Researcher: A methionine sits amid the charged helical residues of this site on a DUF3562 domain-containing protein.

The target sequence is: MTYEEYLDEVTTLMTEKFDLSDADAIKYVMRAQAEDFFTLHDDIPAMRTQERAEQDALTIYGQRNKSRGHTPPSRSRPVRK

The starting minibinder, 73 residues long, is: SREIYERFLRRLKEEFSDPKYEKYLPIFVDDLEEYFLLVARRYGSPSAVERALDQYIRFAGPVMDRRIARDAQ

Computed backbone of the complex, before any changes:
Amino acid sequence: MTYEEYLDEVTTLMTEKFDLSDADAIKYVMRAQAEDFFTLHDDIPAMRTQERAEQDALTIYGQRNKSRGHTPPSRSRPVRK
Amino acid sequence: SREIYERFLRRLKEEFSDPKYEKYLPIFVDDLEEYFLLVARRYGSPSAVERALDQYIRFAGPVMDRRIARDAQ
Repeated sequence: MTYEEYLDEVTTLMTEKFDLSDADAIKYVMRAQAEDFFTLHDDIPAMRTQERAEQDALTIYGQRNKSRGHTPPSRSRPVRK
Repeated sequence: SREIYERFLRRLKEEFSDPKYEKYLPIFVDDLEEYFLLVARRYGSPSAVERALDQYIRFAGPVMDRRIARDAQ
């Protein structure tokens, strides 16, 4: 699949798996792109697979939920229980 | 740098001017300025910012097409 189709697949998976609106899912994926999350995916077509898209949806969602949890300012992250 | 945003906003609206996009296009139009500010802050070069905005527009097409097709079901 193309890079754009891959990002759409991740977006769709986020709406389906996490009950997100289209607007929220699009926002999460585009913010991940702005943070260079998909740079290797753009360079390496073999990374653009359905299995990886499912993994990426989980990773992006987990990262965004943690930010909403008011992470304290710290150099090291506590081990999550 | 604002000129780049305005040029890509115009491209986004022109590329998806077909009425079938009216339900979903506002999601991308409303988000584009915030996305531009993030990539402009993160990337120091105009060409990198333009590439990021080009990818944003190319991303919007498949996302909207899939949702339009699902709605027709």

Modeller: That is target Met30, and the binder meets the surface around it with its second and third helices. Every structure and binding effect I describe is computed, not measured.

Researcher: The first round puts lysine in place of binder Val63. Would that be preferred over the starting design?

Modeller: No, the start is predicted to bind far better. Val63, on helix 3, rests against target Asp8 and Ile26. With lysine no reliable pose emerges, perhaps because a long, charged chain fits poorly beside that isoleucine.

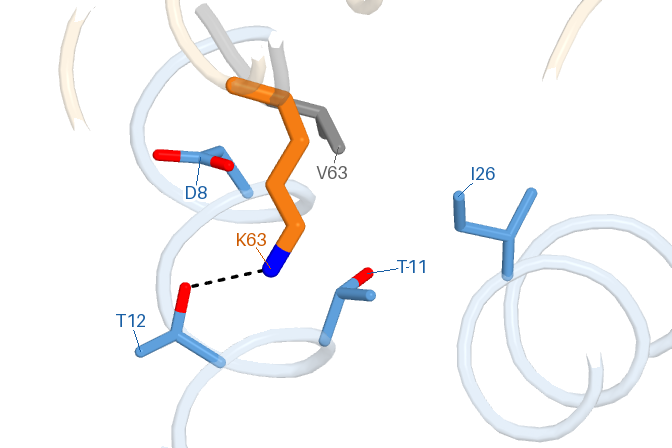
Lysine (orange) in place of binder Val63 (gray), with target Asp8, Thr11, Thr12 and Ile26 (blue). Dashes in these pictures mark polar contacts in a single prediction; the text goes by what most predictions agree on, which may be fewer bonds.

Researcher: How is binding affected by lysine in place of binder Asp31, with glutamine in place of Arg70?

Modeller: Negatively, in the prediction. Asp31, on helix 2, forms a salt bridge with target Arg31, whereas lysine just lies against target Lys27. Binder Glu34 also loses its bridge to that lysine. Position 70 makes no lasting contact either way, so I suspect charge repulsion at 31, though the edits aren't separated.

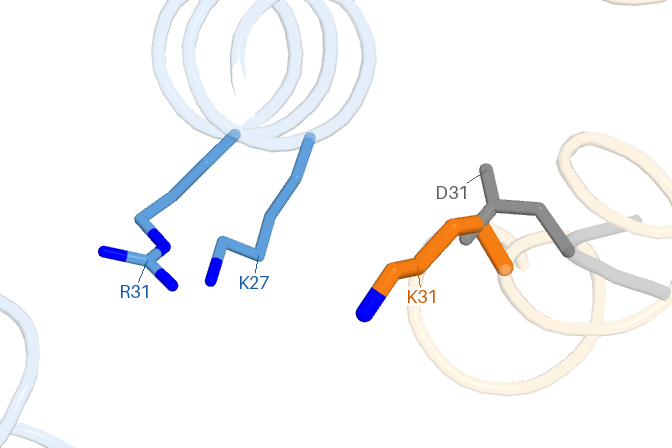
Lysine in place of binder Asp31, with target Lys27 and Arg31.

Researcher: Is lysine in place of binder Arg42 an upgrade or a downgrade?

Modeller: Neither; a predicted sideways move. Lysine keeps the salt bridge to target Asp36 and the contact with Glu35, but drops the hydrogen bond to the target's Ala34 backbone. Positive charge seems sufficient here. Arginine stays.

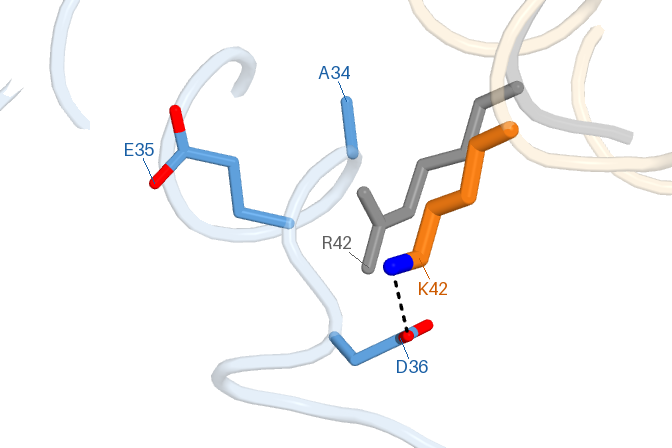
Lysine in place of binder Arg42, with target Ala34, Glu35 and Asp36.

Researcher: With lysine in place of Arg66 and asparagine in place of Arg67, does the binder hold more tightly?

Modeller: No; predicted binding is far weaker. These helix 3 arginines between them pair with target Asp8, Glu9 and Asp22, and the variant finds no dependable placement. That acidic patch probably needs their reach and charge, but I can't apportion the loss.

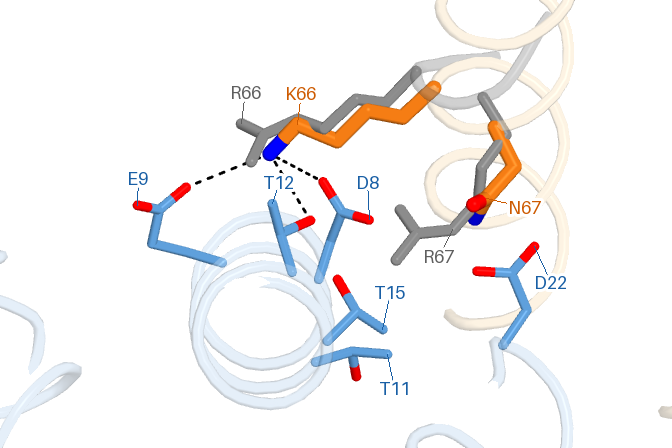
Lysine and asparagine in place of binder Arg66 and Arg67, with target Asp8, Glu9, Thr12 and Asp22.

Researcher: Would methionine in place of binder Arg42, plus glutamate in place of Arg67, bind better or worse?

Modeller: Far worse, as modelled, with no trustworthy pose. Methionine cannot form the salt bridge to target Asp36, and glutamate would face like charges at target Asp8 and Asp22. Either could contribute.

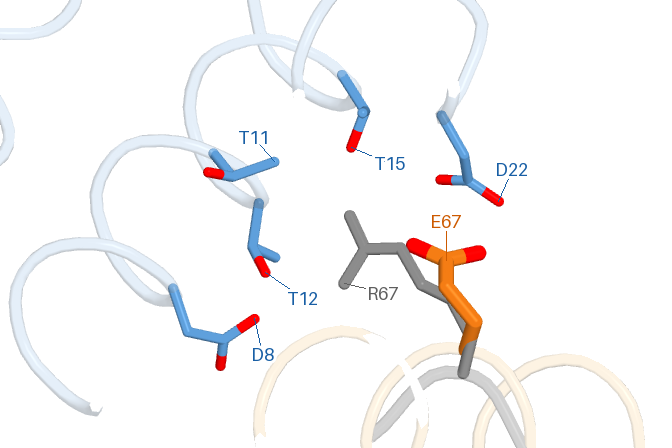
Glutamate in place of binder Arg67, overlaid on the earlier pose, with target Asp8, Thr12 and Asp22.

Researcher: Predict the consequence of tyrosine in place of binder Arg42.

Modeller: Probably weaker engagement. Tyrosine lies against target Ala34 and Glu35 and hydrogen-bonds to Asp36, but the salt bridge and backbone bond are gone. Since lysine is tolerated, the missing charge is the likely cost.

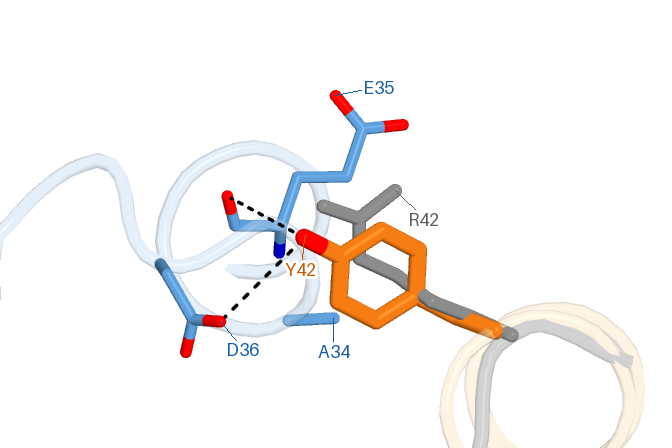
Tyrosine in place of binder Arg42, shown in the new pose, with target Ala34, Glu35 and Asp36.

Researcher: Would glutamate in place of binder Phe59 be preferred over the running best?

Modeller: No, the running best, still the starting design, is predicted to bind far better. The ring nestles among target Leu7, Ile26, Val29 and Met30, beside Asp8. Glutamate leaves the pose unresolved, plausibly because an acid suits neither the greasy surface nor that aspartate.

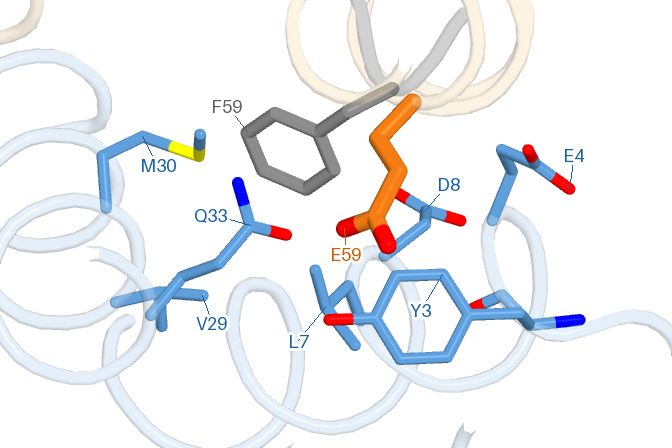
Glutamate in place of binder Phe59, overlaid on the earlier pose, with target Leu7, Asp8, Val29 and Met30.

Researcher: How is binding affected by arginine in place of binder Tyr43?

Modeller: Positively, by prediction, and this becomes the running best. Tyrosine's hydrogen bond to target Asp36 gives way to a salt bridge and a bond to the target's Ala34 backbone, apparently a better match for this acidic loop. Elsewhere, binder Gln55 reaches target Gln33 and binder Arg70 reaches target Asp22, while binder Asp31 loses its bridge.

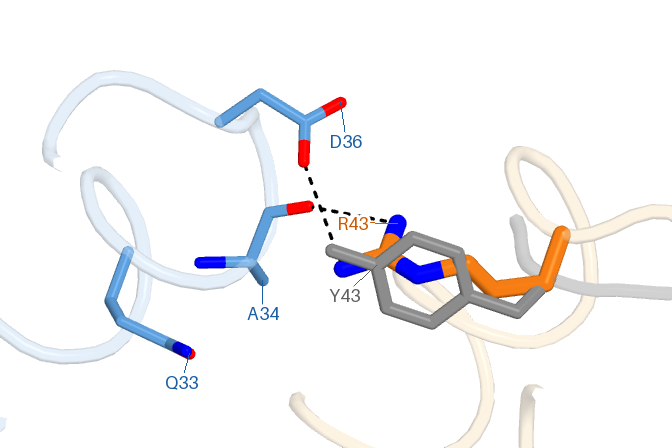
Arginine in place of binder Tyr43, with target Gln33, Ala34 and Asp36.

Researcher: On that design, is aspartate in place of binder Phe28 an upgrade or a downgrade?

Modeller: A large predicted downgrade. Phe28 covers target Ile26, and with aspartate the binder has no convincing placement. A small, charged group is presumably a poor partner for that nonpolar side chain.

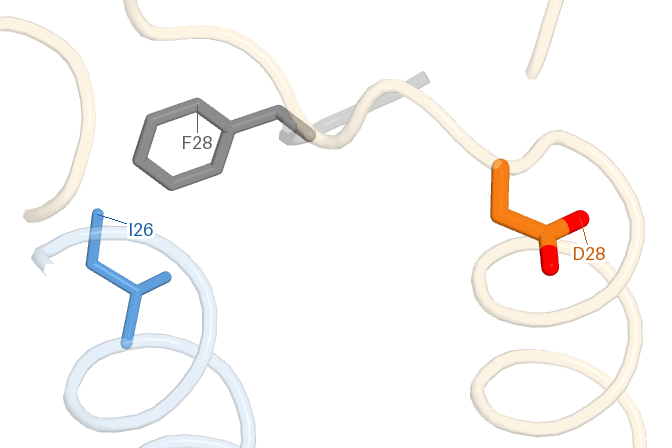
Aspartate in place of binder Phe28, overlaid on the earlier pose, with target Ile26.

Researcher: Does tryptophan in place of binder Ile27 make binding tighter?

Modeller: No; computed binding is weaker. Isoleucine touches target Asp22, Ala23 and Ile26, and tryptophan trades Asp22 for Lys27. Binder Asp31 regains its bridge, but binder Arg66 loses its own to target Glu9. The bulkier ring may disturb the fit.

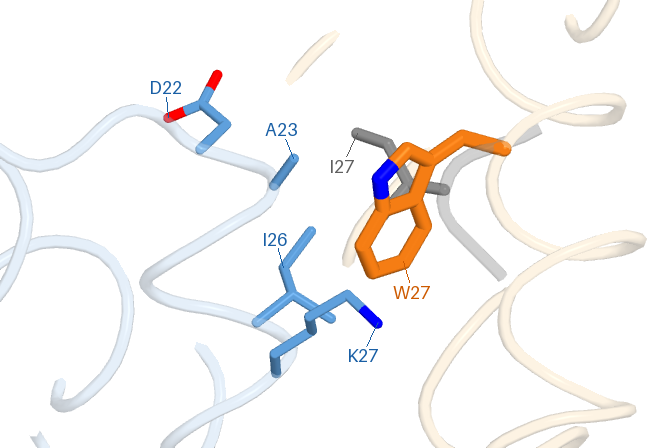
Tryptophan in place of binder Ile27, with target Asp22, Ala23, Ile26 and Lys27.

Researcher: Would histidine in place of binder Arg67 bind better or worse?

Modeller: Worse, in the prediction. Arginine bridges to target Asp8 and Asp22 and hydrogen-bonds to Thr12. Histidine keeps only Asp22, through packing and a hydrogen bond. Shorter and mostly neutral, it probably cannot span the patch.

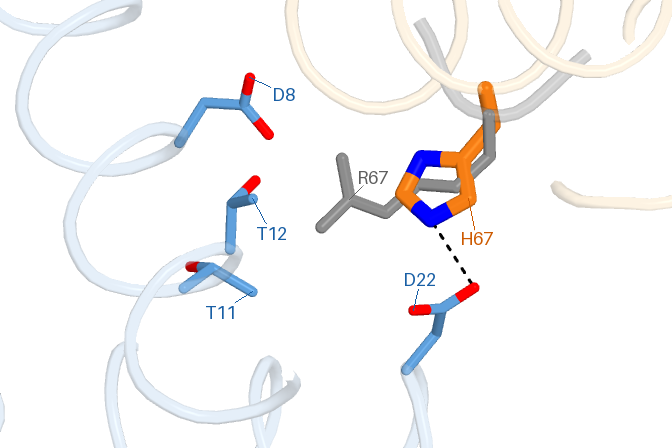
Histidine in place of binder Arg67, with target Asp8, Thr12 and Asp22.

Researcher: What do you predict for glutamate in place of binder Asp31, with leucine in place of Arg43?

Modeller: Probably weaker engagement. Glutamate adds a salt bridge to target Arg31, but leucine makes no sustained contact, giving up target Asp36 and Ala34. That loss may outweigh the gain, although neither edit appears alone.

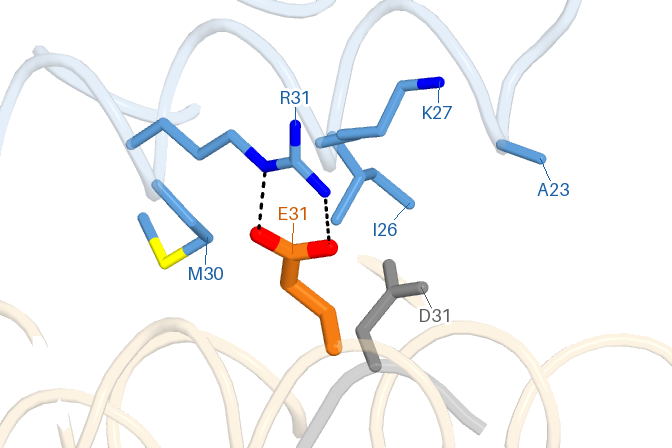
Glutamate in place of binder Asp31, with target Lys27, Met30 and Arg31.

Researcher: Would lysine in place of binder Phe59 be preferred over the running best?

Modeller: Yes, it is predicted to bind better, and it is carried forward. The pose shifts: where the ring meets target Leu7 and Met30, lysine instead lies against target Gln33. Binder Tyr24 gains target Ile26, and binder Phe28 picks up target Met30 as binder Tyr35 releases it. The benefit may come from this rearrangement, which is not seen with glutamate.

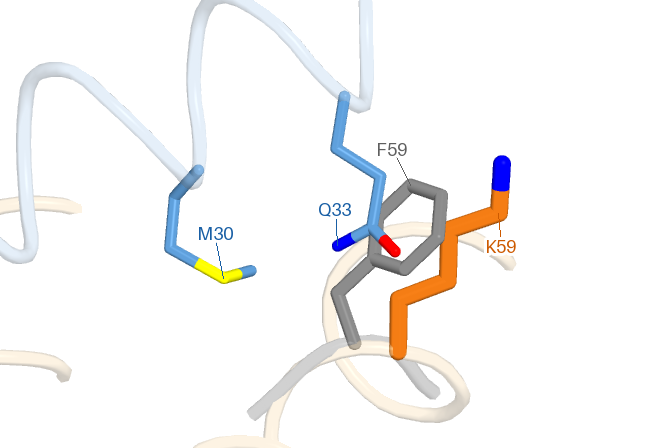
Lysine in place of binder Phe59, shown in the new pose, with target Met30 and Gln33.

Researcher: How is binding affected by tyrosine in place of binder Glu33 and threonine in place of Arg70?

Modeller: Very negatively, as computed, leaving no credible pose. Glu33 has no regular target partner, but in the shifted arrangement Arg70 pairs with target Asp8 and Glu9 and bonds to Thr12. Losing those is a plausible cause, though the tyrosine could matter too.

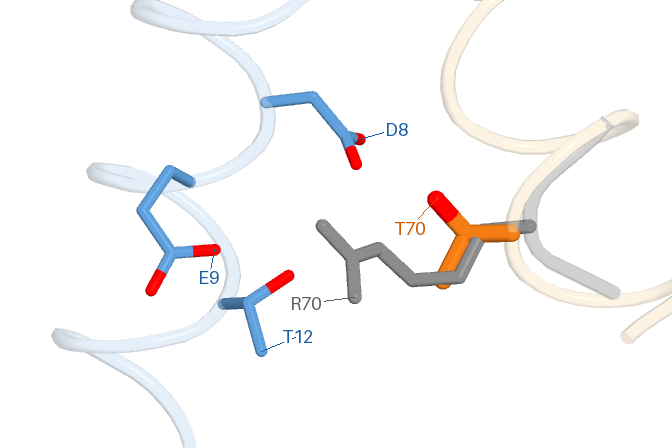
Threonine in place of binder Arg70, overlaid on the earlier pose, with target Asp8, Glu9 and Thr12.

Researcher: Is valine in place of binder Pro62 an upgrade or a downgrade?

Modeller: A predicted downgrade. Both residues touch target Glu4, so the local contact doesn't explain it. Farther off, binder Tyr35 parts from target Arg31 and binder Val63 from target Met30, which suggests looser packing in this pose.

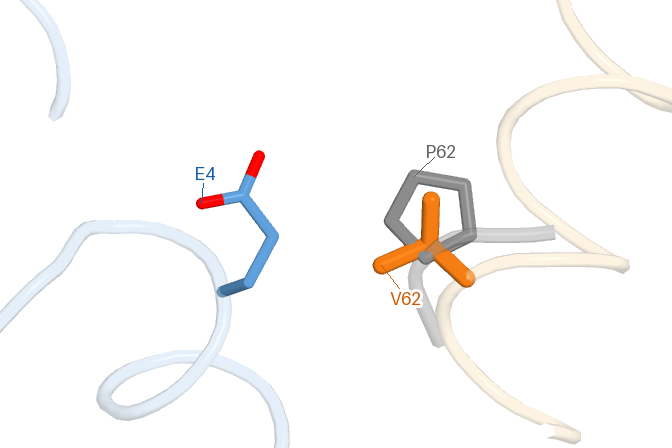
Valine in place of binder Pro62, with target Glu4.

Researcher: Does proline in place of binder Asp31 give tighter binding?

Modeller: No; modelled binding is far weaker, and the placement is uncertain. In the running best, Asp31 touches target Lys27 and bridges to target Arg31. Proline removes the charge and, lacking a backbone amide hydrogen, may distort helix 2.

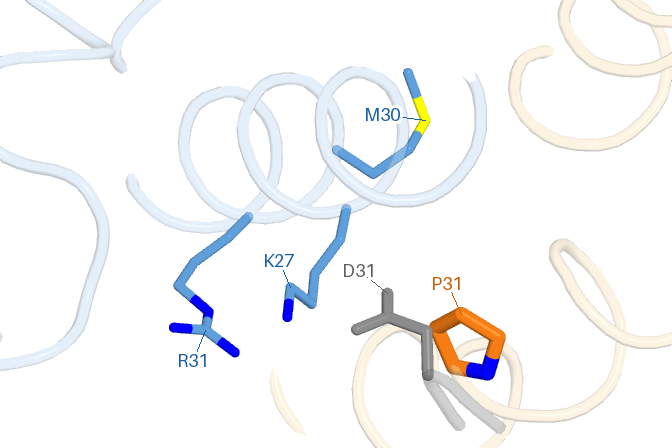
Proline in place of binder Asp31, with target Lys27, Met30 and Arg31.

Researcher: Would glycine in place of binder Asp31, with glutamine in place of Glu34, bind better or worse?

Modeller: Far worse, by prediction, with no settled pose. These acids pair with target Arg31 and Arg68, respectively. Both charges vanish, and glycine may also loosen the helix; I can't separate those effects.

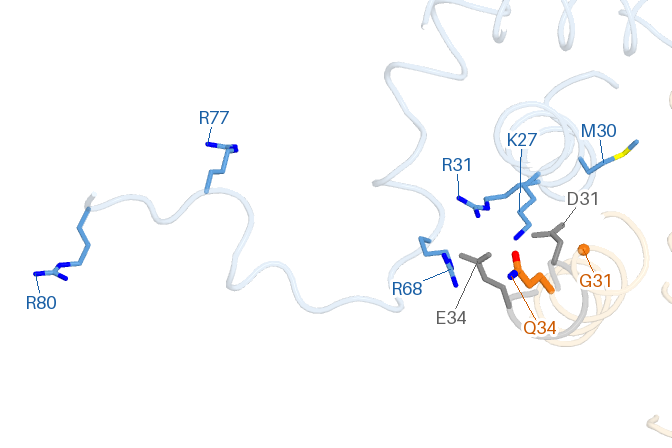
Glycine and glutamine in place of binder Asp31 and Glu34, with target Lys27, Arg31 and Arg68.

Researcher: Predict the consequence of glutamate in place of binder Pro46.

Modeller: Probably no change in engagement. Neither residue keeps contact with the target from this spot on helix 3, so the new charge has no evident partner. Proline stays.

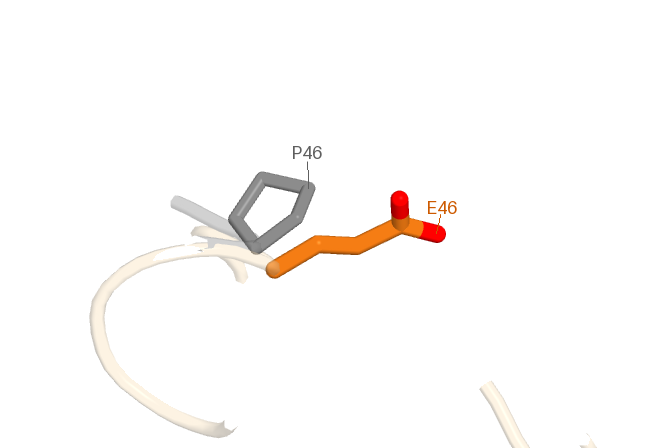
Glutamate in place of binder Pro46, with no target residue near enough to draw.

Researcher: Would phenylalanine in place of binder Lys59, together with valine in place of Pro62, be preferred over the running best?

Modeller: Yes, it is predicted to bind far better, and both edits are kept. The pose shifts again. Position 59 leaves target Gln33 for Leu7, Asp8, Ile26 and Met30, while valine touches target Glu5 as well as Glu4. Binder Tyr35 recovers target Met30 and Gln33, though binder Tyr24 and Ile27 leave target Ile26. Since valine hurts alongside Lys59, its value seems to depend on the pose that phenylalanine supports.

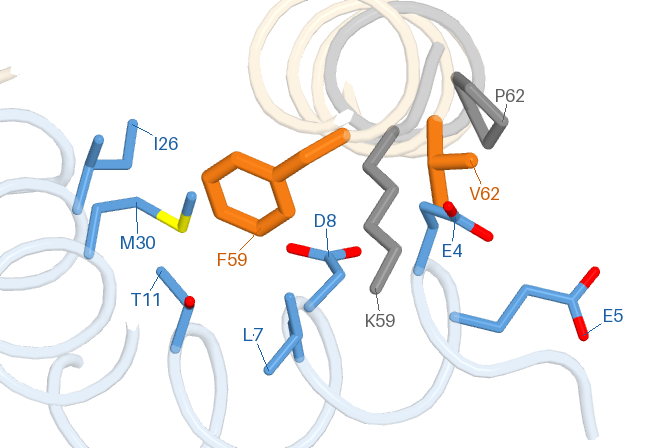
Phenylalanine and valine in place of binder Lys59 and Pro62, shown in the new pose, with target Glu4, Glu5, Leu7 and Met30.

Researcher: Which design is best overall?

Modeller: The one from that round, predicted to bind far better than the start. It differs only by arginine in place of Tyr43 and valine in place of Pro62.

Its sequence is: SREIYERFLRRLKEEFSDPKYEKYLPIFVDDLEEYFLLVARRRGSPSAVERALDQYIRFAGVVMDRRIARDAQ

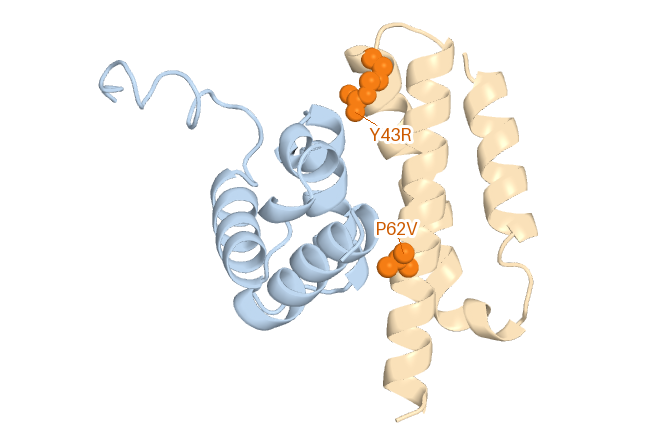
The final complex, with the target pale blue, the binder pale orange, and binder Arg43 and Val62 as orange spheres.

Researcher: So what does this target want from a binder?

Modeller: The predictions favor a nonpolar centre with matched charges around it. Binder Phe28, Tyr35 and Phe59 cover the patch formed by target Leu7, Ile26 and Met30, with binder Val62 alongside. Lysine at 59 works in another pose, but phenylalanine with Val62 does better.

At the edges, they favor positive side chains at binder 42 and 43 for target Asp36, and arginines at binder 66 and 67 for the patch around target Asp8 and Asp22. Acids at binder 31 and 34 suit the basic stretch around target Lys27 and Arg31.

They argue against acids at binder 28 or 59, lysine at 63, tryptophan at 27, proline at 31, and neutral replacements for the interface arginines. They also suggest judging neighbouring edits together, because a side chain that hurts in one pose can suit another.